# Substitutions in a minibinder against a Bacillaceae DNA-binding protein

Target sequence: MIQMSELLKMIPITPEEENRIPTDKAKKALILKKLENALIEEKVLLGELSEEEDLAVKELTKDLIVDDVPEYISVKEVAWLTGLSPQIVRRHCAKHKYIAYQPSGENGTWYIESDQFRSFPNWEEFLQVRTEMLKRSQHTNKLAFQLWYETDIDSFEKEQ

Starting binder sequence: MSKREKIKIKLAELLELLKEQYINLFEDLKFGADSEDKEKIRKKMEITEKLYDIFKAKYEKLQ

Here is the predicted structure of the unmutated complex.
């Protein structure tokens, strides 16, 4: 297992950067930003995984802590987290009891900052349920697409 | 397992997933979608229902 301290040493810092960094903490922050950018670039280059590749990675990483936290969540999601009705959640947003914004104005969609709810006891369950629902929606779309071609009525009738 | 049987199993799975999707969309519409999102949800429910009918018909032809 490679320790993070060893990985951080592999990220290059230029002499100009070294001279301008006031503390070791700031140096570490710069290295973390460089690593974040490198990860984004590698994700773009990697592209999509096949179903087999995706399954294998999921199996190998299921014990890792996955920090896939949405920046904004919906009124429905906050209602689930808090046990409040959607109407009460909207009222809290409008009264600024929650940090949220509504870019389309009145009756538009609320975008509620998720950080406000990380300490709730059901937060981890919420993240798991959310991920599972997204995966299920993707699976449904893939299956419908495959079956559209495999069960084309004209092709099926021709084979008979 | 024959190709026909494999397709029937996949169709049955898809029909259950589409039914679940429709119910979830109905709950979203009922329980507090913002007005901006309601028309999008209604369109998605319509598409889900049409897909269900199409694949249900395909499933029945394989009986």
């Amino acid at each position: 297992m490679i320790q993070m301290s060893e990985l951080l040493k592999m990220i290059p810092i230029t002499p100009e950067e070294e001279n301008r960094i006031p503390t070791d903490k700031a140096k570490k922050a710069l290295i973390l930003k460089k690593l974040e950018n490198a990860l984004i670039e590698e994700k773009v280059l990697l592209g999509e995984l096949s179903e087999e590749e995706d399954l294998a990675v999921k199996e190998l990483t299921k014990d890792l802590i996955v920090d896939d936290v949405p920046e904004y969540i919906s009124v429905k999601e906050v209602a689930w987290l808090t046990g409040l009705s959607p109407q009460i959640v909207r009222r809290h947003c409008a009264k600024h009891k929650y940090i949220a914004y509504q870019p389309s104005g009145e009756n538009g969609t609320w975008y509620i900052e998720s950080d406000q709810f990380r300490s709730f006891p059901n937060w981890e369950e919420f993240l798991q349920v959310r991920t599972e629902m997204l995966k299920r929606s993707q699976h449904t779309n893939k299956l419908a697409f495959q079956l559209w071609y495999e069960t084309d009525i004209d092709s099926f009738e021709k084979e008979q | 397992m024959s190709k026909r049987e494999k397709i029937k199993i996949k169709l049955a799975e898809l029909l259950e997933l589409l039914k679940e999707q429709y119910i979830n969309l109905f709950e979203d519409l009922k329980f507090g979608a913002d007005s901006e999102d309601k028309e999008k949800i209604r369109k998605k429910m319509e598409i889900t229902e049409k897909l269900y009918d199409i694949f249900k018909a395909k499933y029945e032809k394989l009986q």

All structures and effects reported here are computed rather than measured, with each effect resting on how a predicted interface scores.

## Gln21Arg + Lys44Asn + Lys58Thr

Gln21, in the binder's first helix, grazes target Thr140. In its second helix, Lys44 has no stable partner and Lys58 hydrogen-bonds to target Thr151. The variant scores above the starting design, and all three substitutions are carried forward.

Arg21 lies against target Thr140 and hydrogen-bonds to Ser137 and Asn141. Thr58 keeps only packing with Thr151, and Asn44 remains free. The arginine's reach plausibly explains the gain, although it is not tested alone.

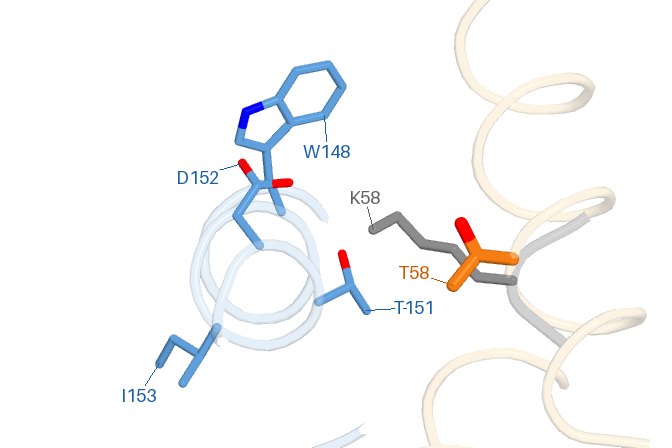
Lys58Thr near target Trp148, Thr151, Asp152 and Ile153, with the old side chain gray, the new one orange and target residues blue. In every panel, a dashed line is a polar contact in that particular model; the text counts only contacts that most of the models share.

## Ile7Asp + Leu14Val + Phe55Ser

Binder Ile7 rests on target Phe156, Leu14 on Leu143, Ala144 and Leu147, and Phe55 on Ala144, Leu147 and Trp148. Replacing them is predicted to be severely damaging, and the binder cannot be placed reliably. Smaller or polar side chains probably fail to cover this hydrophobic surface.

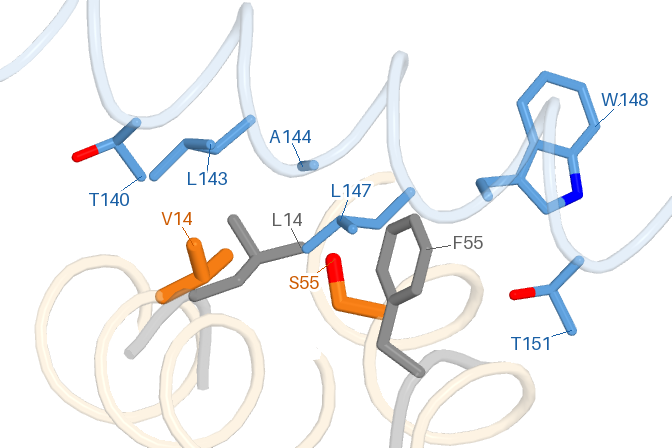
Leu14Val + Phe55Ser beside target Leu143, Ala144, Leu147 and Trp148.

## Lys6Arg + Lys10Gln + Leu18Tyr

Along the binder's first helix, Lys6 has no lasting contact, Lys10 meets target Leu143, Leu147 and Glu150, and Leu18 brushes Thr140. The variant scores level with the best design so far and is not kept.

Arg6 takes over the salt bridge to target Glu150 from position 10, Gln10 retains the leucine contacts and hydrogen-bonds to Gln146, and Tyr18 leans on Thr140. These contacts bring no net gain.

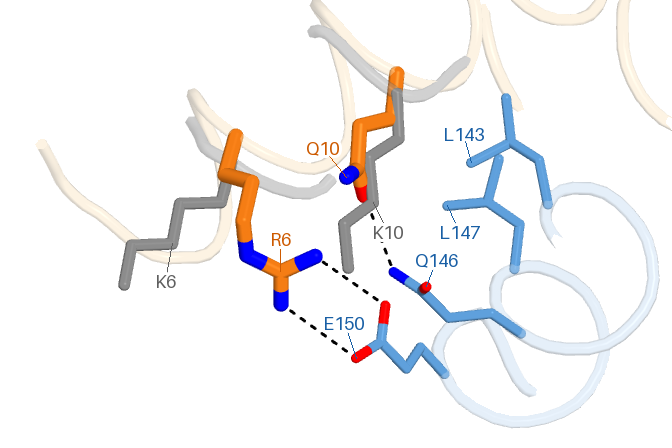
Lys6Arg + Lys10Gln with target Leu143, Gln146, Leu147 and Glu150.

## Leu17Glu + Glu36Lys + Ile54His

Binder Leu17 lies against target Arg136 and Thr140, and Ile54 against Trp148. Glu36, early in the second helix, hydrogen-bonds to a target loop at Ser104, Asn107 and Thr109. The combination is predicted to be harmful.

Glu17 gains a salt bridge to target Arg136, but binder Glu20 loses its own. His54 still meets Trp148. Lys36 loses the bonds to Asn107 and Thr109, a likely cost, since lysine cannot accept hydrogen bonds as a carboxylate does.

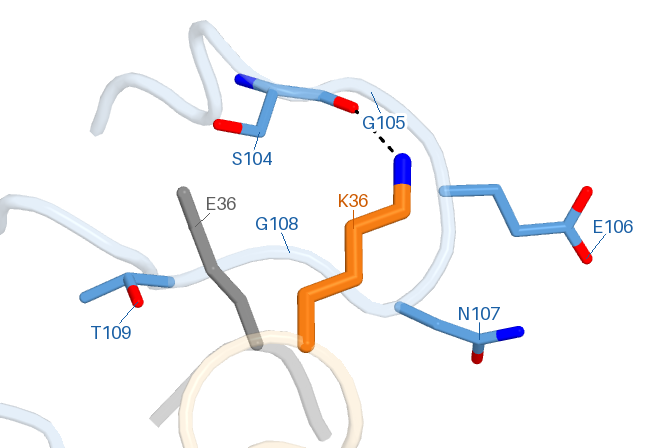
Glu36Lys beside the target loop from Ser104 to Thr109.

## Glu13Asp + Leu51Val + Phe55Thr

Binder Glu13 hydrogen-bonds to target His139, Leu51 skims Trp148, and Phe55 covers Ala144, Leu147 and Trp148. This variant scores below the best design so far.

Asp13 loses the histidine bond, and Val51 and Thr55 only graze target Trp148. The shorter side chains seem unable to span the gap, and new contacts near the binder's ends do not compensate.

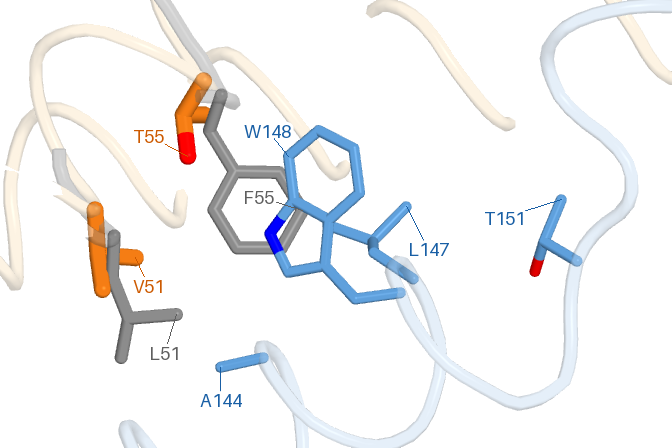
Leu51Val + Phe55Thr near target Ala144, Leu147 and Trp148.

## Arg4Leu + Ile7Glu + Leu14Asn

In the first helix, Arg4 makes a backbone hydrogen bond to target Glu159, Ile7 touches Phe156, and Leu14 sits among Leu143, Ala144 and Leu147. The result scores far below the best design so far, with no dependable placement. Burying polar groups against hydrophobic partners is the likely penalty.

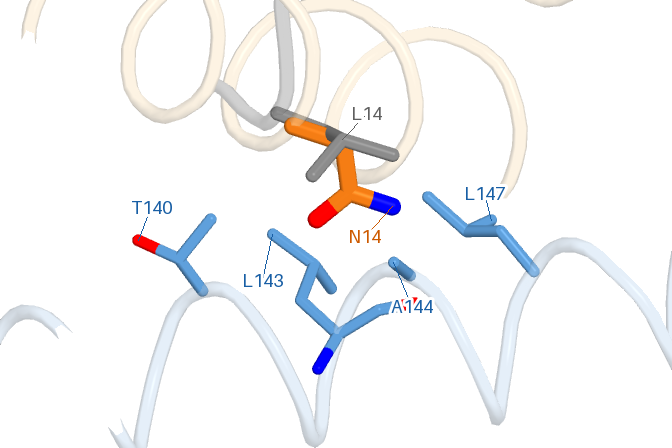
Leu14Asn, laid onto the earlier design's pose, with target Leu143, Ala144 and Leu147.

## Leu11Ile + Leu18Glu + Phe31Asn

Binder Leu11 contacts target Leu147, while Leu18 and Phe31 lightly touch Thr140 and Pro86, respectively. Together the substitutions are predicted to be very harmful, leaving the complex uncertain. Such modest contacts do not explain so large a loss, though Glu18 may put a charge in a sheltered position.

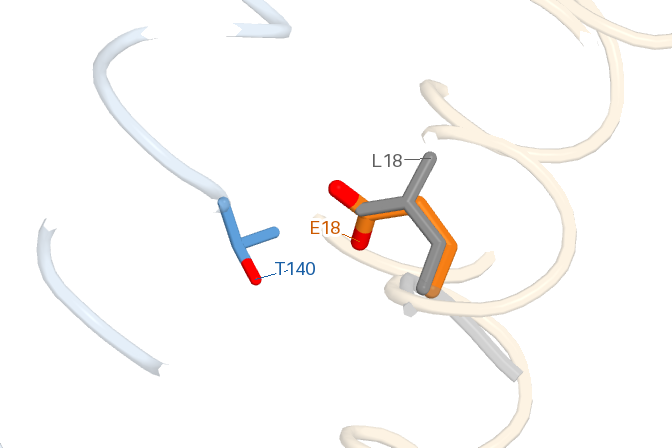
Leu18Glu, laid onto the earlier design's pose, near target Thr140.

## Leu14Ala + Glu36Val + Leu51Arg

Binder Leu14 occupies the target's hydrophobic patch, Glu36 bonds to the loop around Thr109, and Leu51 borders Trp148. The predicted damage is severe, and no convincing arrangement emerges. Two contact regions are probably weakened at once. Valine, asparagine and alanine at position 14 all accompany large losses, though always alongside other substitutions.

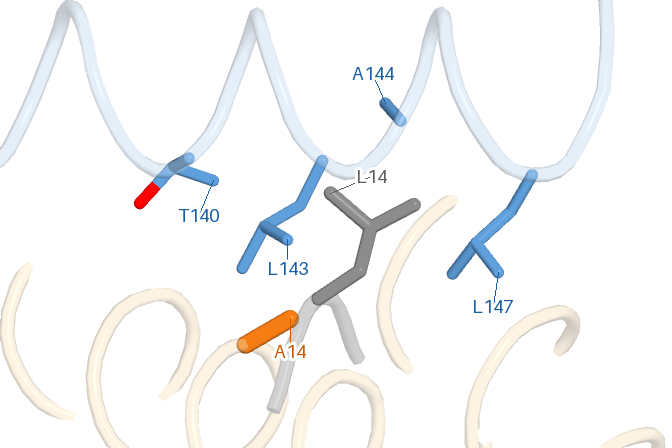
Leu14Ala facing target Leu143, Ala144 and Leu147.

## Lys6Arg + Lys10Gln + Ser35Gln

Binder Lys6 is unengaged, Lys10 pairs with target Glu150, and Ser35, opening the second helix, touches Asn107 and bonds to it backbone to backbone. This set is predicted to be advantageous and is carried forward.

Arg6 again pairs with target Glu150 and Gln10 bonds to Gln146, while Gln35 keeps the backbone bond. Binder Phe31 also settles onto target Pro86. The same substitutions at positions 6 and 10 give no gain with Leu18Tyr, so Gln35 may help or Tyr18 may mask a benefit.

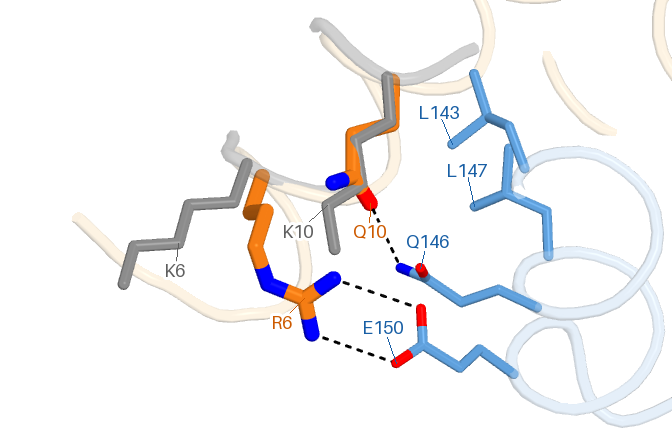
Lys6Arg + Lys10Gln beside target Leu143, Gln146, Leu147 and Glu150.

## Gly32Arg + Asp34Arg + Lys40Pro

The binder's connecting loop holds target Arg90 through the Gly32 backbone and an Asp34 salt bridge, while Lys40 grazes Thr109. The variant scores below the best design so far.

Arg32 and Pro40 find no stable partner, and Arg34 touches target Asn107 but brings positive charge close to Arg90. Repulsion, loss of glycine's flexibility and a proline within the second helix could each contribute.

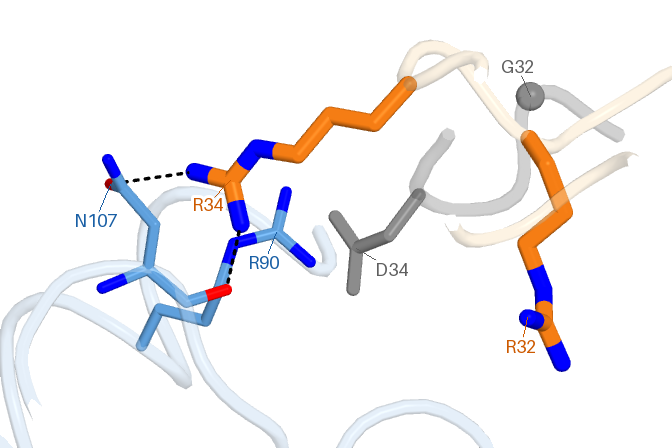
Gly32Arg + Asp34Arg near target Arg90 and Asn107, with the old binder laid onto the new pose.

## Phe31Tyr + Glu36Gln + Asp37Thr

Binder Phe31 rests on target Pro86, and Glu36 and Asp37 both hydrogen-bond to Thr109. Exchanging them is predicted to be damaging.

Tyr31 adds contact with target Lys76, but Gln36 disengages, Thr37 only brushes Thr109, and binder Asp34 loses its salt bridge. The target loop appears to prefer carboxylates, which are stronger hydrogen-bond acceptors than these neutral groups.

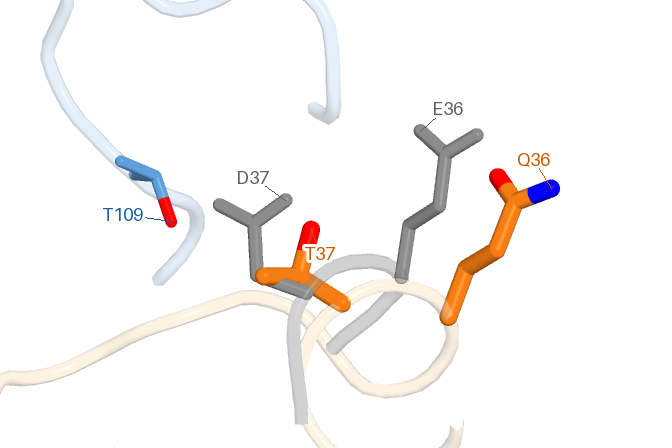
Glu36Gln + Asp37Thr near target Thr109, with the old binder laid onto the new pose.

## Phe31Met + Ala33Pro + Asp34Asn

Around the binder's turn, Phe31 meets target Pro86, Ala33 skims Arg90, and Asp34 pairs with Arg90 while touching Gly108 and Thr109. The variant scores above the best design so far and replaces it.

Met31 spans target Lys76 and Pro86, and its backbone bonds to Gln87. Asn34 gives up the salt bridge, instead touching Asn107 and bonding to the Gly108 backbone. Pro33 adds no contact but may stiffen the turn. A better local fit is plausible, though the contributions cannot be separated.

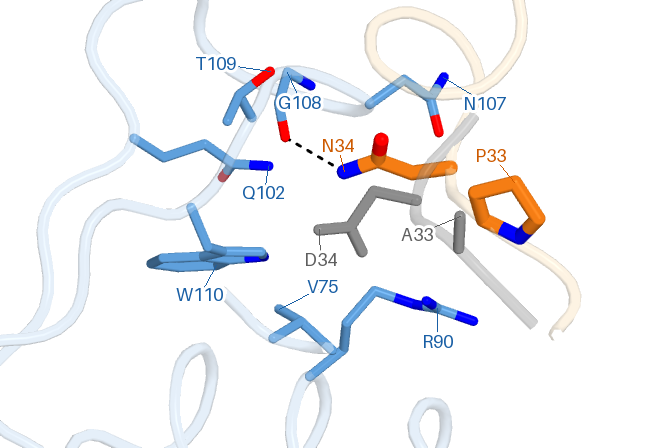
Ala33Pro + Asp34Asn with target Arg90, Asn107, Gly108 and Thr109.

## Leu17Met + Arg21Gly + Lys40Glu

Binder Leu17 touches target Thr140, Arg21 bonds to Ser137 and Asn141, and Lys40 now bonds to Thr109. These substitutions are predicted to be harmful.

Met17 adds contact with target His139, but Gly21 and Glu40 engage nothing. The lost hydrogen bonds probably matter, and glycine may also loosen the helix.

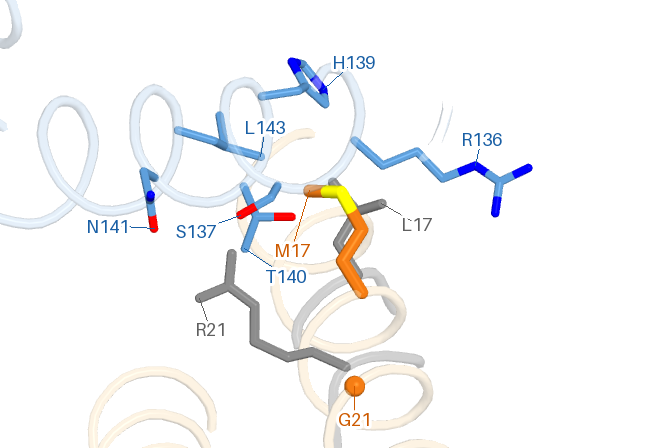
Leu17Met + Arg21Gly opposite target Ser137, His139, Thr140 and Asn141.

## Arg21Glu + Asn34Tyr + Glu36Val

All three binder residues make hydrogen bonds: Arg21 to target Ser137 and Asn141, Asn34 to Gly108, and Glu36 to Ser104, Asn107 and Thr109. The variant scores far below the best design so far and has no trustworthy placement. It likely removes polar anchors to both the target's helix and its loop.

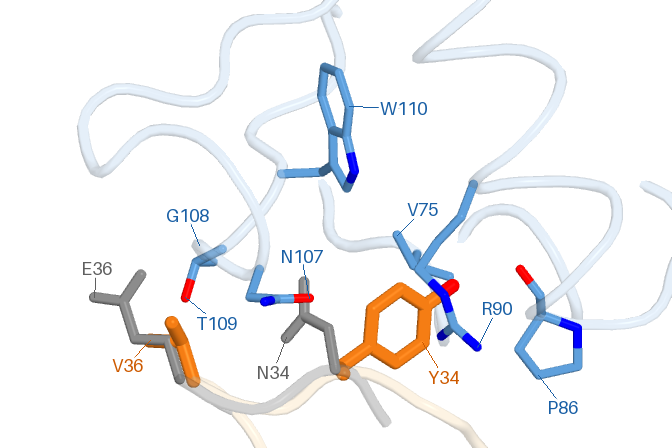
Asn34Tyr + Glu36Val, laid onto the earlier design's pose, near target Arg90, Asn107, Gly108 and Thr109.

## Arg6His + Glu13Ser + Glu36Phe

Binder Arg6 pairs with target Glu150, Glu13 bonds to His139, and Glu36 grips the loop around Thr109. The set is predicted to be highly damaging.

His6 loses the salt bridge, Ser13 merely grazes target Leu143, and Phe36 sits loosely by the loop. Binder Gln10 also loses its bond to Gln146. The combined loss of polar contacts is the probable cause.

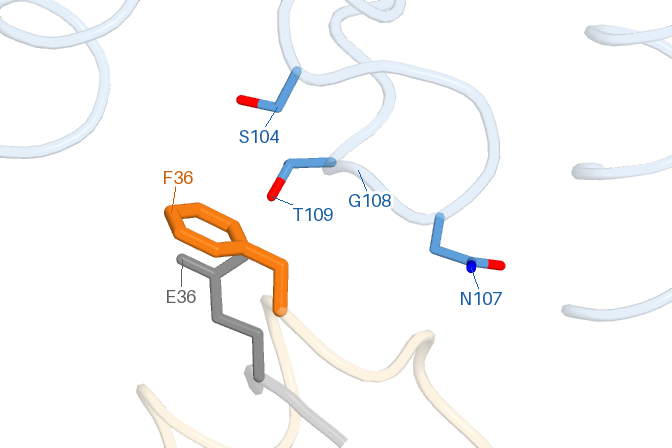
Glu36Phe beside target Ser104, Asn107, Gly108 and Thr109.

## Glu13Trp + Ile54Val + Phe55Met

Binder Glu13 engages target His139 and Leu143. Ile54 and Phe55 share Trp148, with Phe55 also covering Ala144 and Leu147. This variant scores below the best design so far.

Trp13 makes only glancing contact. Val54 and Met55 keep target Trp148, but Met55 misses Ala144 and Leu147. As with Asp13 and Thr55 earlier, a lost hydrogen bond and thinner hydrophobic cover may be responsible.

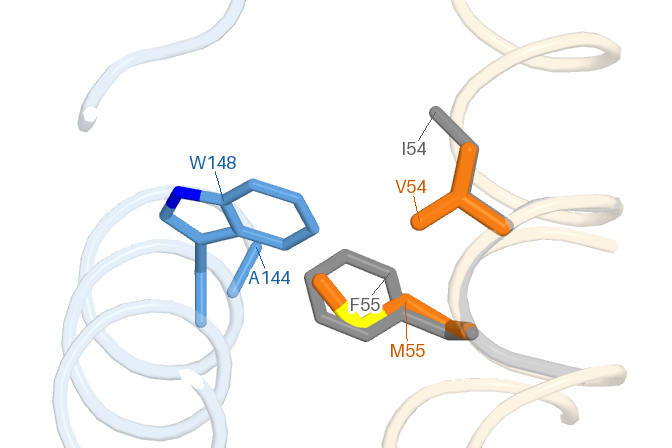
Ile54Val + Phe55Met near target Ala144 and Trp148, with the old binder laid onto the new pose.

## The final design and what the predictions favor

The best design overall carries Lys6Arg + Lys10Gln + Gln21Arg + Phe31Met + Ala33Pro + Asp34Asn + Ser35Gln + Lys44Asn + Lys58Thr. It scores far above the start, and its interface is predicted with confidence.

Final binder sequence: MSKRERIKIQLAELLELLKERYINLFEDLKMGPNQEDKEKIRKNMEITEKLYDIFKATYEKLQ

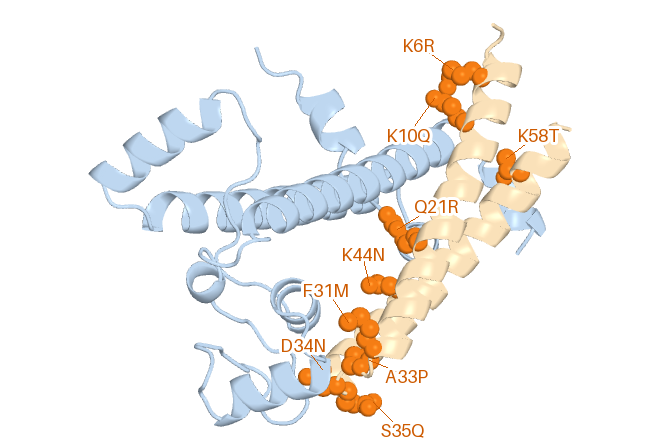
The final complex, with the target pale blue, the binder pale orange and side chains that differ from the start as orange spheres.

Because substitutions come in groups, preferences at single positions are inferences. The predictions favor large hydrophobic side chains over target Leu143, Ala144, Leu147 and Trp148, chiefly binder Leu14 and Phe55, supported by Leu11 and Ile54. Around this patch they favor polar side chains with enough reach: binder Arg6 for target Glu150, Gln10 for Gln146, Glu13 for His139, and Arg21 for Ser137 and Asn141.

At the target loop from Ser104 to Thr109, they favor acidic hydrogen-bond acceptors, namely binder Asp37 and especially Glu36, whose every replacement accompanies a loss. The binder's turn does well with Met31, Gly32, Pro33 and Asn34, without needing a salt bridge to target Arg90. The predictions disfavor smaller or polar residues at binder positions 14 and 55, loss of the carboxylate at 36, positive charge beside target Arg90, and glycine or proline within the binder's helices.